Mutating a minibinder against a Nitrosomonas DOMON domain

The target is a DOMON domain-containing protein from Nitrosomonas, and the sequence used here may be just one domain of it.

Target sequence: MKKLYLFVLLSLFSITSQAAGQFDGIYMISINGSVTNYVTLHENANTSQMIAAIIDPDPDTTWMALSGTRIGNTATFATIAGASAMDISLNIRADFNSNNPNPTATIISCVDGVNYSCRFPAGTTLNMIKIF

The starting design, a helical minibinder of 77 residues: SIEELIEKLSKKKSDEQLDAIKGLVISLAKILKALRDSGRDDQFDMYYDMAESIAEDMFPDEDDQDAFMDAIEEEAQ

The predicted pose of the binder on its target:
Amino acid sequence: MKKLYLFVLLSLFSITSQAAGQFDGIYMISINGSVTNYVTLHENANTSQMIAAIIDPDPDTTWMALSGTRIGNTATFATIAGASAMDISLNIRADFNSNNPNPTATIISCVDGVNYSCRFPAGTTLNMIKIF
Amino acid sequence: SIEELIEKLSKKKSDEQLDAIKGLVISLAKILKALRDSGRDDQFDMYYDMAESIAEDMFPDEDDQDAFMDAIEEEAQ
């Protein structure tokens, strides 16, 4: 048996690894090597819809529900109004890479609320490290 | 309760994992309560399904899965 045939077959299974749920998990979020929070990702098995939850070990001020869609290796998320500790409006793009387990997130836009201001400007890139 | 969950898991999980689990319980509970209180039933169901999926992925022991979901439900009251 040639190892090349096995590798090609495994590559086909890698193509199917972009199915719903493959990026689900809990991620540690860091900027410049400092952890800022944790994020969970969950994809609906029947649609391209995807949800995220920003979580924190000290959650009094940092929790937010976001929803959006994934197409291929790219997902976009927007704050669900009224389902956040913070009244900011956040839009994020997550880029997943089948060759790298650590996706990146980019802040597309963030609009200050009445009570809270955005921590990071548009264009900020955050590192995501899967921990579960 | 979240305290009971964390005590139960303290011999099974690292401190970093326990911090993540505690934050996850509290944050998901707050999200679920906000969605229920605003009548967003479809989104509530998606986040509830997320919580169940997370429990199944994190905990091989069904008693731990149940304790996680119980903690979320209690916190969301």

The site is a largely hydrophobic stretch of the target's β-strands, including I26, T40, H42, I51, A53, I55, W63 and A65. Loops around it supply P59, D60, I80 to A83, I131 and F132. The binder lays its second and third helices across this surface, and the loop between them reaches the target's A81. All the structures and binding effects described here are computed, and none has been measured in a laboratory. Each variant is made from the best design so far and compared with it.

1. For R40K, the model expects binding to rise sharply. In the binder's loop, arginine hydrogen-bonds to the backbone of the target's A81. Lysine keeps that bond and also rests against the target's I80. The pose shifts, bringing binder L35 onto target I80 and binder Y47 onto target A52 and A53, while binder L24 leaves target I26. The slimmer lysine may let this end of the binder settle more snugly. R40K is carried forward.

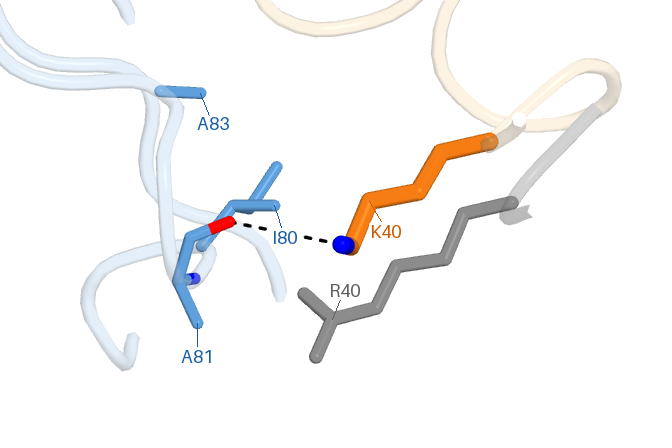
R40K beside the target's I80, A81 and A83, with the old side chain in gray, the new one in orange and target residues in blue. These views use one predicted model apiece and draw its polar contacts as dashes; the description keeps to bonds found in a majority of the models.

2. K30I is a large predicted loss for binding. K30, on helix 2, forms a salt bridge with the target's D60 and lies against its W63. Lysine suits such a spot, with a hydrocarbon stem for the ring and a charged tip for the polar loop. With isoleucine the model cannot place the binder reliably, so there are no new contacts to read. A short, branched, uncharged side chain probably cannot serve both neighbors. K30 stays.

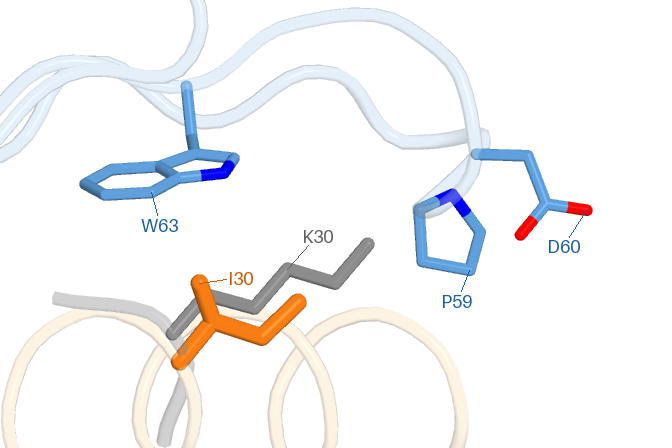
K30I with the target's P59, D60 and W63.

3. If you make A34F in this binder, predicted binding goes down steeply. The helix 2 alanine sits against the target's W63 and A83, whereas phenylalanine meets G82 and A83 and gives up the tryptophan. The pose shifts: binder I31 loses target M64, and binder L35 loses target I80 and A83. Contacts gained farther along the helix, by binder Q17 and L24, evidently do not compensate. I suspect the ring is too bulky and levers this end of the helix away. The alanine is kept.

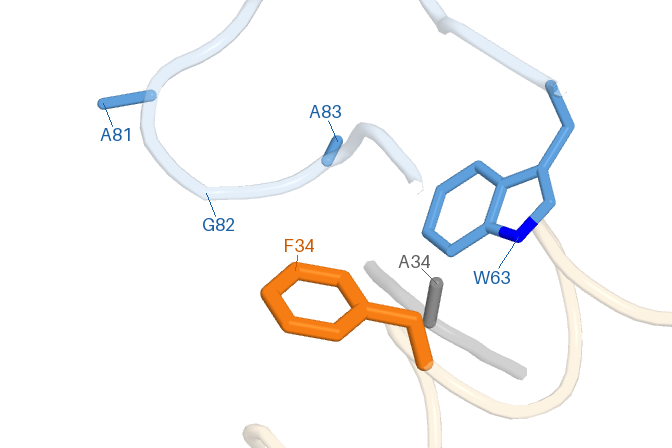
A34F with the target's W63, A81, G82 and A83.

4. For I54D, the model expects much stronger binding. Isoleucine, on helix 3, touches the target's F13 and T40. Aspartate instead hydrogen-bonds to T40 and lies against the target's I26, and a threonine hydroxyl is a natural partner for a carboxylate. The pose shifts again, so that binder Q17 reaches target I131 and F132 and binder D19 meets target Y38. Binder K30 loses its salt bridge, and binder L35 and K40 come off target I80. The gain may reflect both the new bond and this reseating. I54D joins R40K in the best design so far.

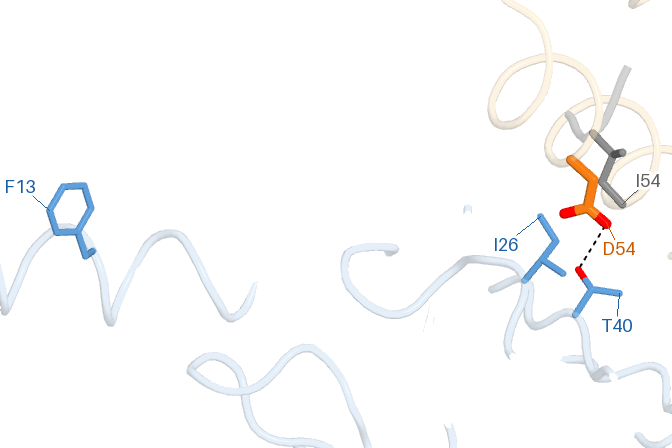
I54D with the target's F13, I26 and T40.

5. G23L/Y47L is a predicted loss for binding. On helix 2, leucine replaces a glycine that only grazed the target, and it contacts the target's D56, P57 and P59. On helix 3, Y47 had covered the target's I51, A52, A65 and I80 and hydrogen-bonded to the backbone of A52 and L66. Leucine retains only I51. Binder K30 regains its salt bridge, but binder D19 and A34 lose contacts. Underfilling the space at 47 is a plausible cause, though the two mutations cannot be separated here. Neither is kept.

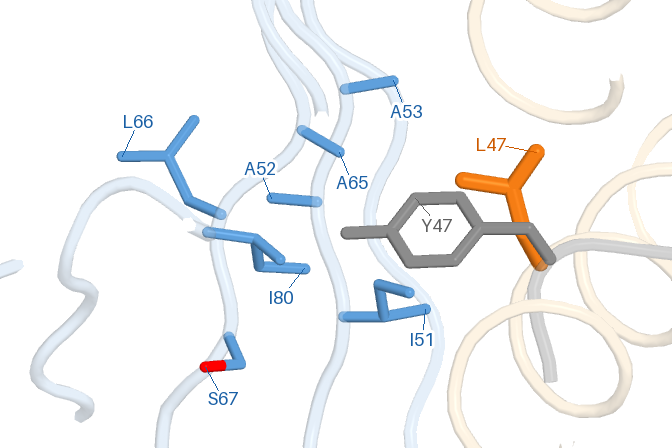
Y47L with the target's I51, A52, A53, A65, L66, S67 and I80.

6. With Q17E, predicted binding stays put. Glutamine, on helix 2, hydrogen-bonds to the backbone of the target's I131 and leans on its F132. The similarly shaped glutamate keeps the F132 contact but loses the bond, as one might expect without an amide to donate it. Binder D19 also leaves target Y38. Neither interaction seems to count for much, and the best design so far is unchanged.

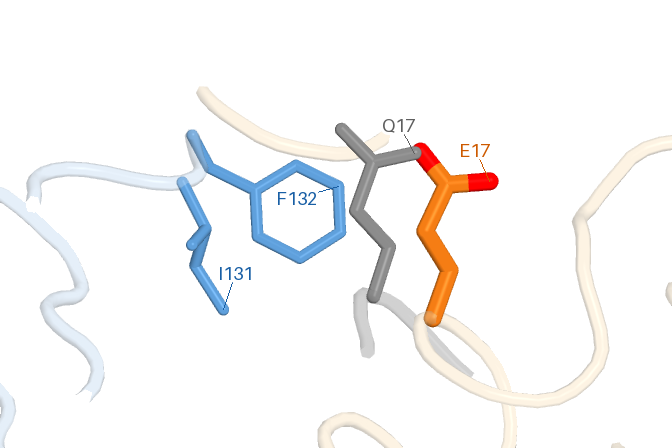
Q17E with the target's I131 and F132.

7. For D49A, the model expects binding to hold. This helix 3 position only brushes the target's H42, whether it carries aspartate or alanine. The carboxylate apparently contributes little to the interface, and removing it offers nothing new. D49 remains.

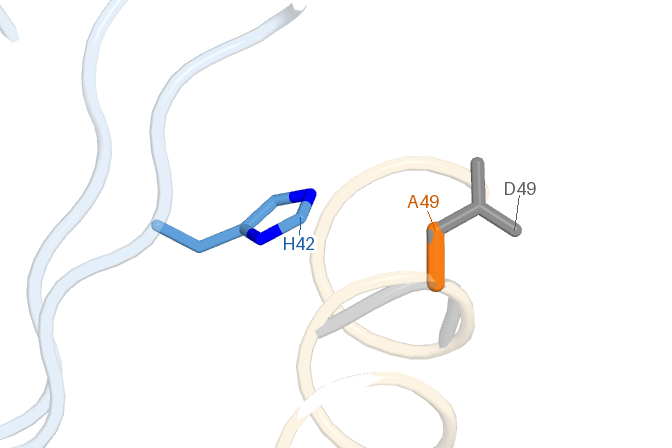
D49A with the target's H42.

8. K22Q is binding-neutral in the prediction. The helix 2 lysine rests on the target's P57, while glutamine finds no consistent partner. This looks like a peripheral contact that the binder can spare. The mutation is not carried forward.

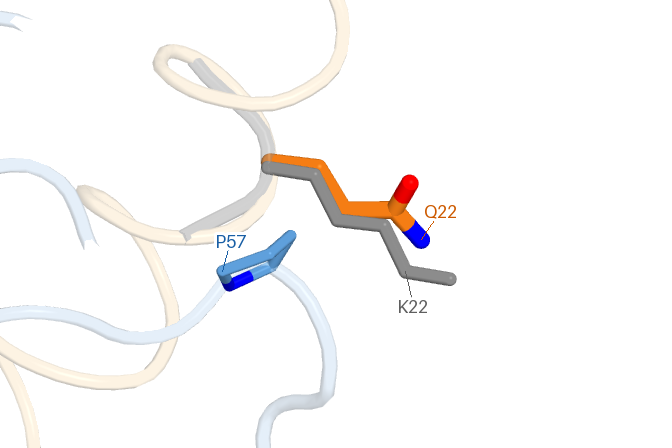
K22Q with the target's P57.

9. If you make Y47K, predicted binding drops a long way. The tyrosine ring is tucked among the target's I51, A52, A65 and I80, and with lysine the model no longer settles on a trustworthy complex. This substitution takes away a broad ring and its backbone hydrogen bonds, and offers a charge to a hydrophobic hollow. Because the mutation is made alone, it shows that position 47 matters, though not which of these changes hurts most. It is discarded.

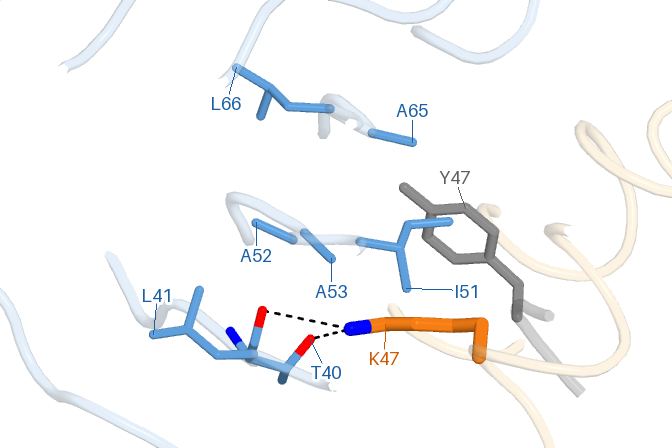
Y47K with the target's T40, L41, I51, A52, A53, A65 and L66.

10. For I31L, the model expects binding to fall. Isoleucine, on helix 2, fits against the target's A53, W63, M64 and A65, but leucine reaches only W63 and A65. Nearby, binder A34 loses target W63 and A83, although binder K30 gains a hydrogen bond to the backbone of target P59. The two isomers are about equally hydrophobic, so shape is the likely explanation: branching close to the backbone seems to fit this surface better. I31 stays.

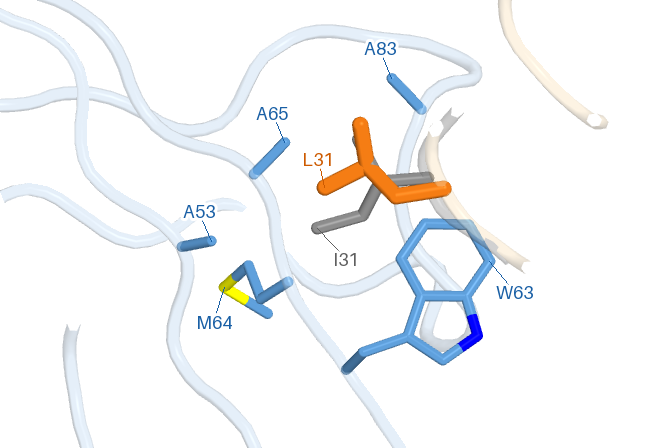
I31L with the target's A53, W63, M64, A65 and A83.

11. I21S comes out as binding-neutral in the model. The helix 2 isoleucine lies against the target's F132, which the small, polar serine hardly reaches. Meanwhile binder Q17 picks up a contact with target I131, and binder M50 with target L41. Either these make up the difference or the original contact was worth little. The best design so far keeps I21.

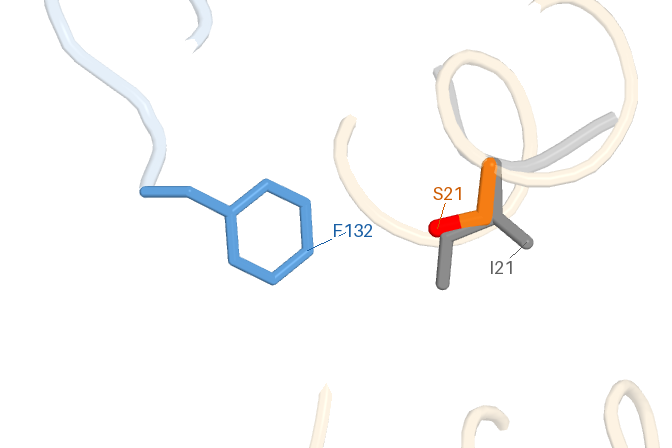
I21S with the target's F132.

12. With S53H in the binder, predicted binding stays where it is. Serine, on helix 3, just skims the target's H42, and the larger histidine makes proper contact with it. Elsewhere binder D19 loses target P57. There is evidently room for a ring here, but filling it brings no clear return, and S53 is retained.

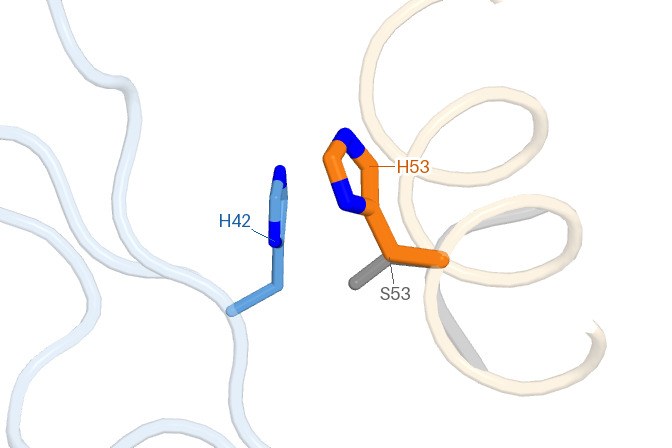
S53H with the target's H42.

13. For S27G/Y47F, the model expects binding to rise. On helix 2, serine had touched the target's I55 and hydrogen-bonded to the backbone of its D56. Glycine makes only glancing contact, and binder L28 now meets I55, perhaps because the helix can approach more closely. Phenylalanine at 47 keeps the ring's contacts with the target's I51, A52, A65 and I80, without tyrosine's hydrogen bonds. Binder M50 gains target L41, while binder Q17 loses its hydrogen bond and D19 its contacts. The hydroxyls are dispensable in this combination, but neither mutation can be credited alone. Both go into the best design so far.

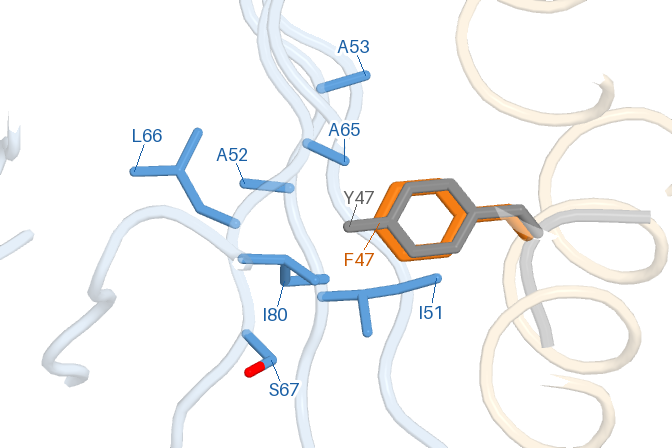
Y47F with the target's I51, A52, A53, A65, L66, S67 and I80.

14. D19Y/F47W is a heavy predicted loss for binding. On helix 2, aspartate was scarcely in touch with the target's Y38, whereas tyrosine lies against Y38 and P57 and hydrogen-bonds to the target's D58. Tryptophan at 47 keeps phenylalanine's partners and adds the target's A53 and L66. Locally both look like improvements, so their own contacts do not explain the result. Binder I26 does lose target P59, and binder I31 loses target M64, which hints that added bulk at one or both positions disturbs helix 2. Both mutations are dropped.

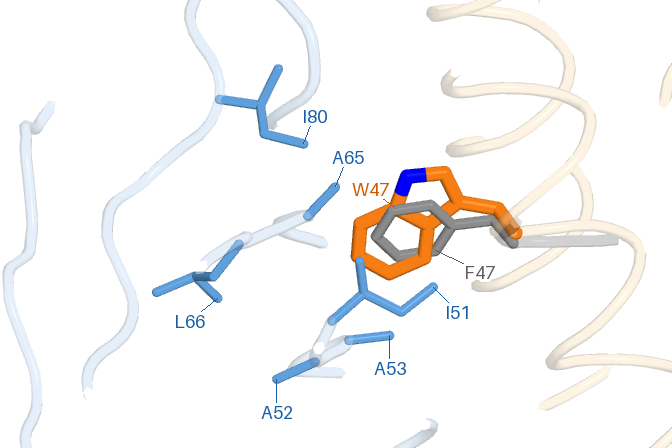
F47W with the target's I51, A52, A53, A65, L66 and I80.

15. If you make S53D, predicted binding is essentially unchanged. Where serine only skimmed the target's H42, aspartate hydrogen-bonds to it, but also brings its negative charge close to the target's D24. Binder L28 loses target I55 as well. These effects may cancel, or, as the histidine variant suggests, the position may simply have little influence. The serine stays.

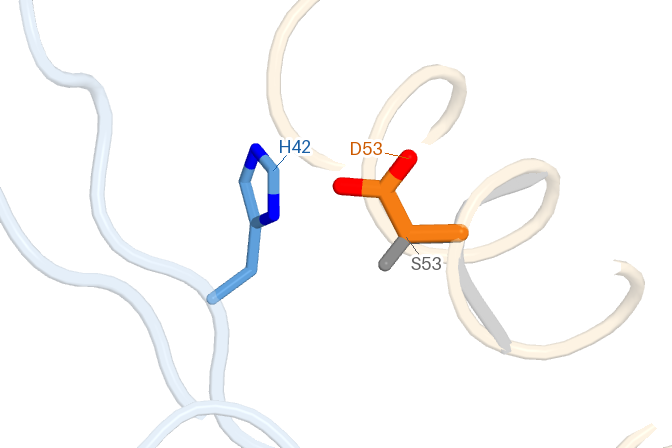
S53D with the target's H42.

16. For D49S, the model expects binding to hold steady. Serine, like the aspartate it replaces, remains at the fringe of the target's H42. Binder L28 again slips off target I55, at no apparent cost. Together with the alanine variant, this suggests that position 49 needs no charge. The mutation is not adopted.

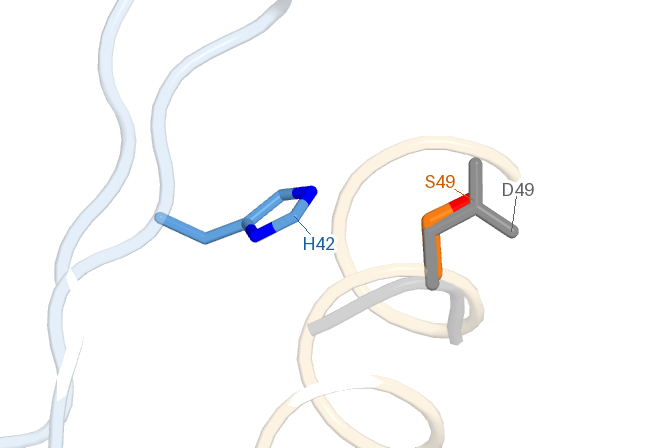
D49S with the target's H42.

17. D54K is a loss for predicted binding. Lysine keeps the contact with the target's I26, but trades aspartate's hydrogen bond to target T40 for one to the backbone of target L41. Binder E16, Q17 and D19 gain interactions, and binder L28 loses target I55. Since aspartate outperforms both isoleucine and lysine in their respective comparisons, a short hydrogen-bond acceptor facing T40 seems the best match of those tried. D54 is kept.

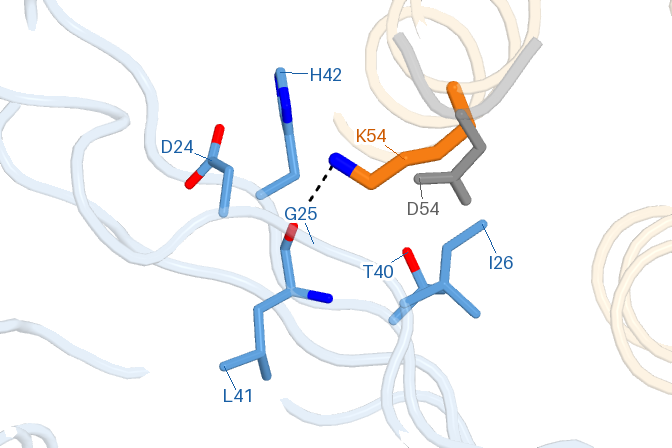
D54K with the target's D24, G25, I26, T40, L41 and H42.

The best design overall is variant 13, which carries S27G/R40K/Y47F/I54D. It is predicted to bind far better than the starting design, and its interface is modelled with confidence.

Final sequence: SIEELIEKLSKKKSDEQLDAIKGLVIGLAKILKALRDSGKDDQFDMFYDMAESDAEDMFPDEDDQDAFMDAIEEEAQ

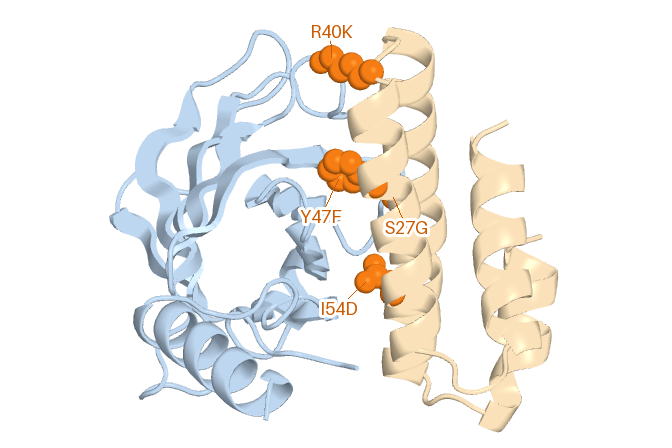
The final complex, with the target in pale blue, the binder in pale orange and the side chains that differ from the start as orange spheres.

The predictions favor a binder with a closely fitted hydrophobic center and well-placed polar groups around it. At binder position 47, they favor a phenylalanine or tyrosine ring among the target's I51, A52, A65 and I80. Position 31 does better with isoleucine than leucine against the target's A53, W63, M64 and A65, and position 34 with a small residue beside W63. Glycine at 27 does well in combination with F47. Binder L24, M50 and M58 extend the hydrophobic surface over the target's I26, T40, I51 and F132, though they are never varied.

Among the polar positions, the predictions favor aspartate at binder 54 to hydrogen-bond with target T40, lysine at 40 to reach the backbone of target A81, and lysine at 30 alongside target W63. Binder positions 17, 21, 22, 49 and 53 tolerate the substitutions tried, without benefit. The changes to avoid are lysine at 47 or 54, isoleucine at 30 and a bulky ring at 34. Leucine and tryptophan at 47 are also suspect, although each appears only with a second mutation. Extra contact alone is a poor guide on this target, where predicted binding seems to depend more on how well both helices sit against the strands.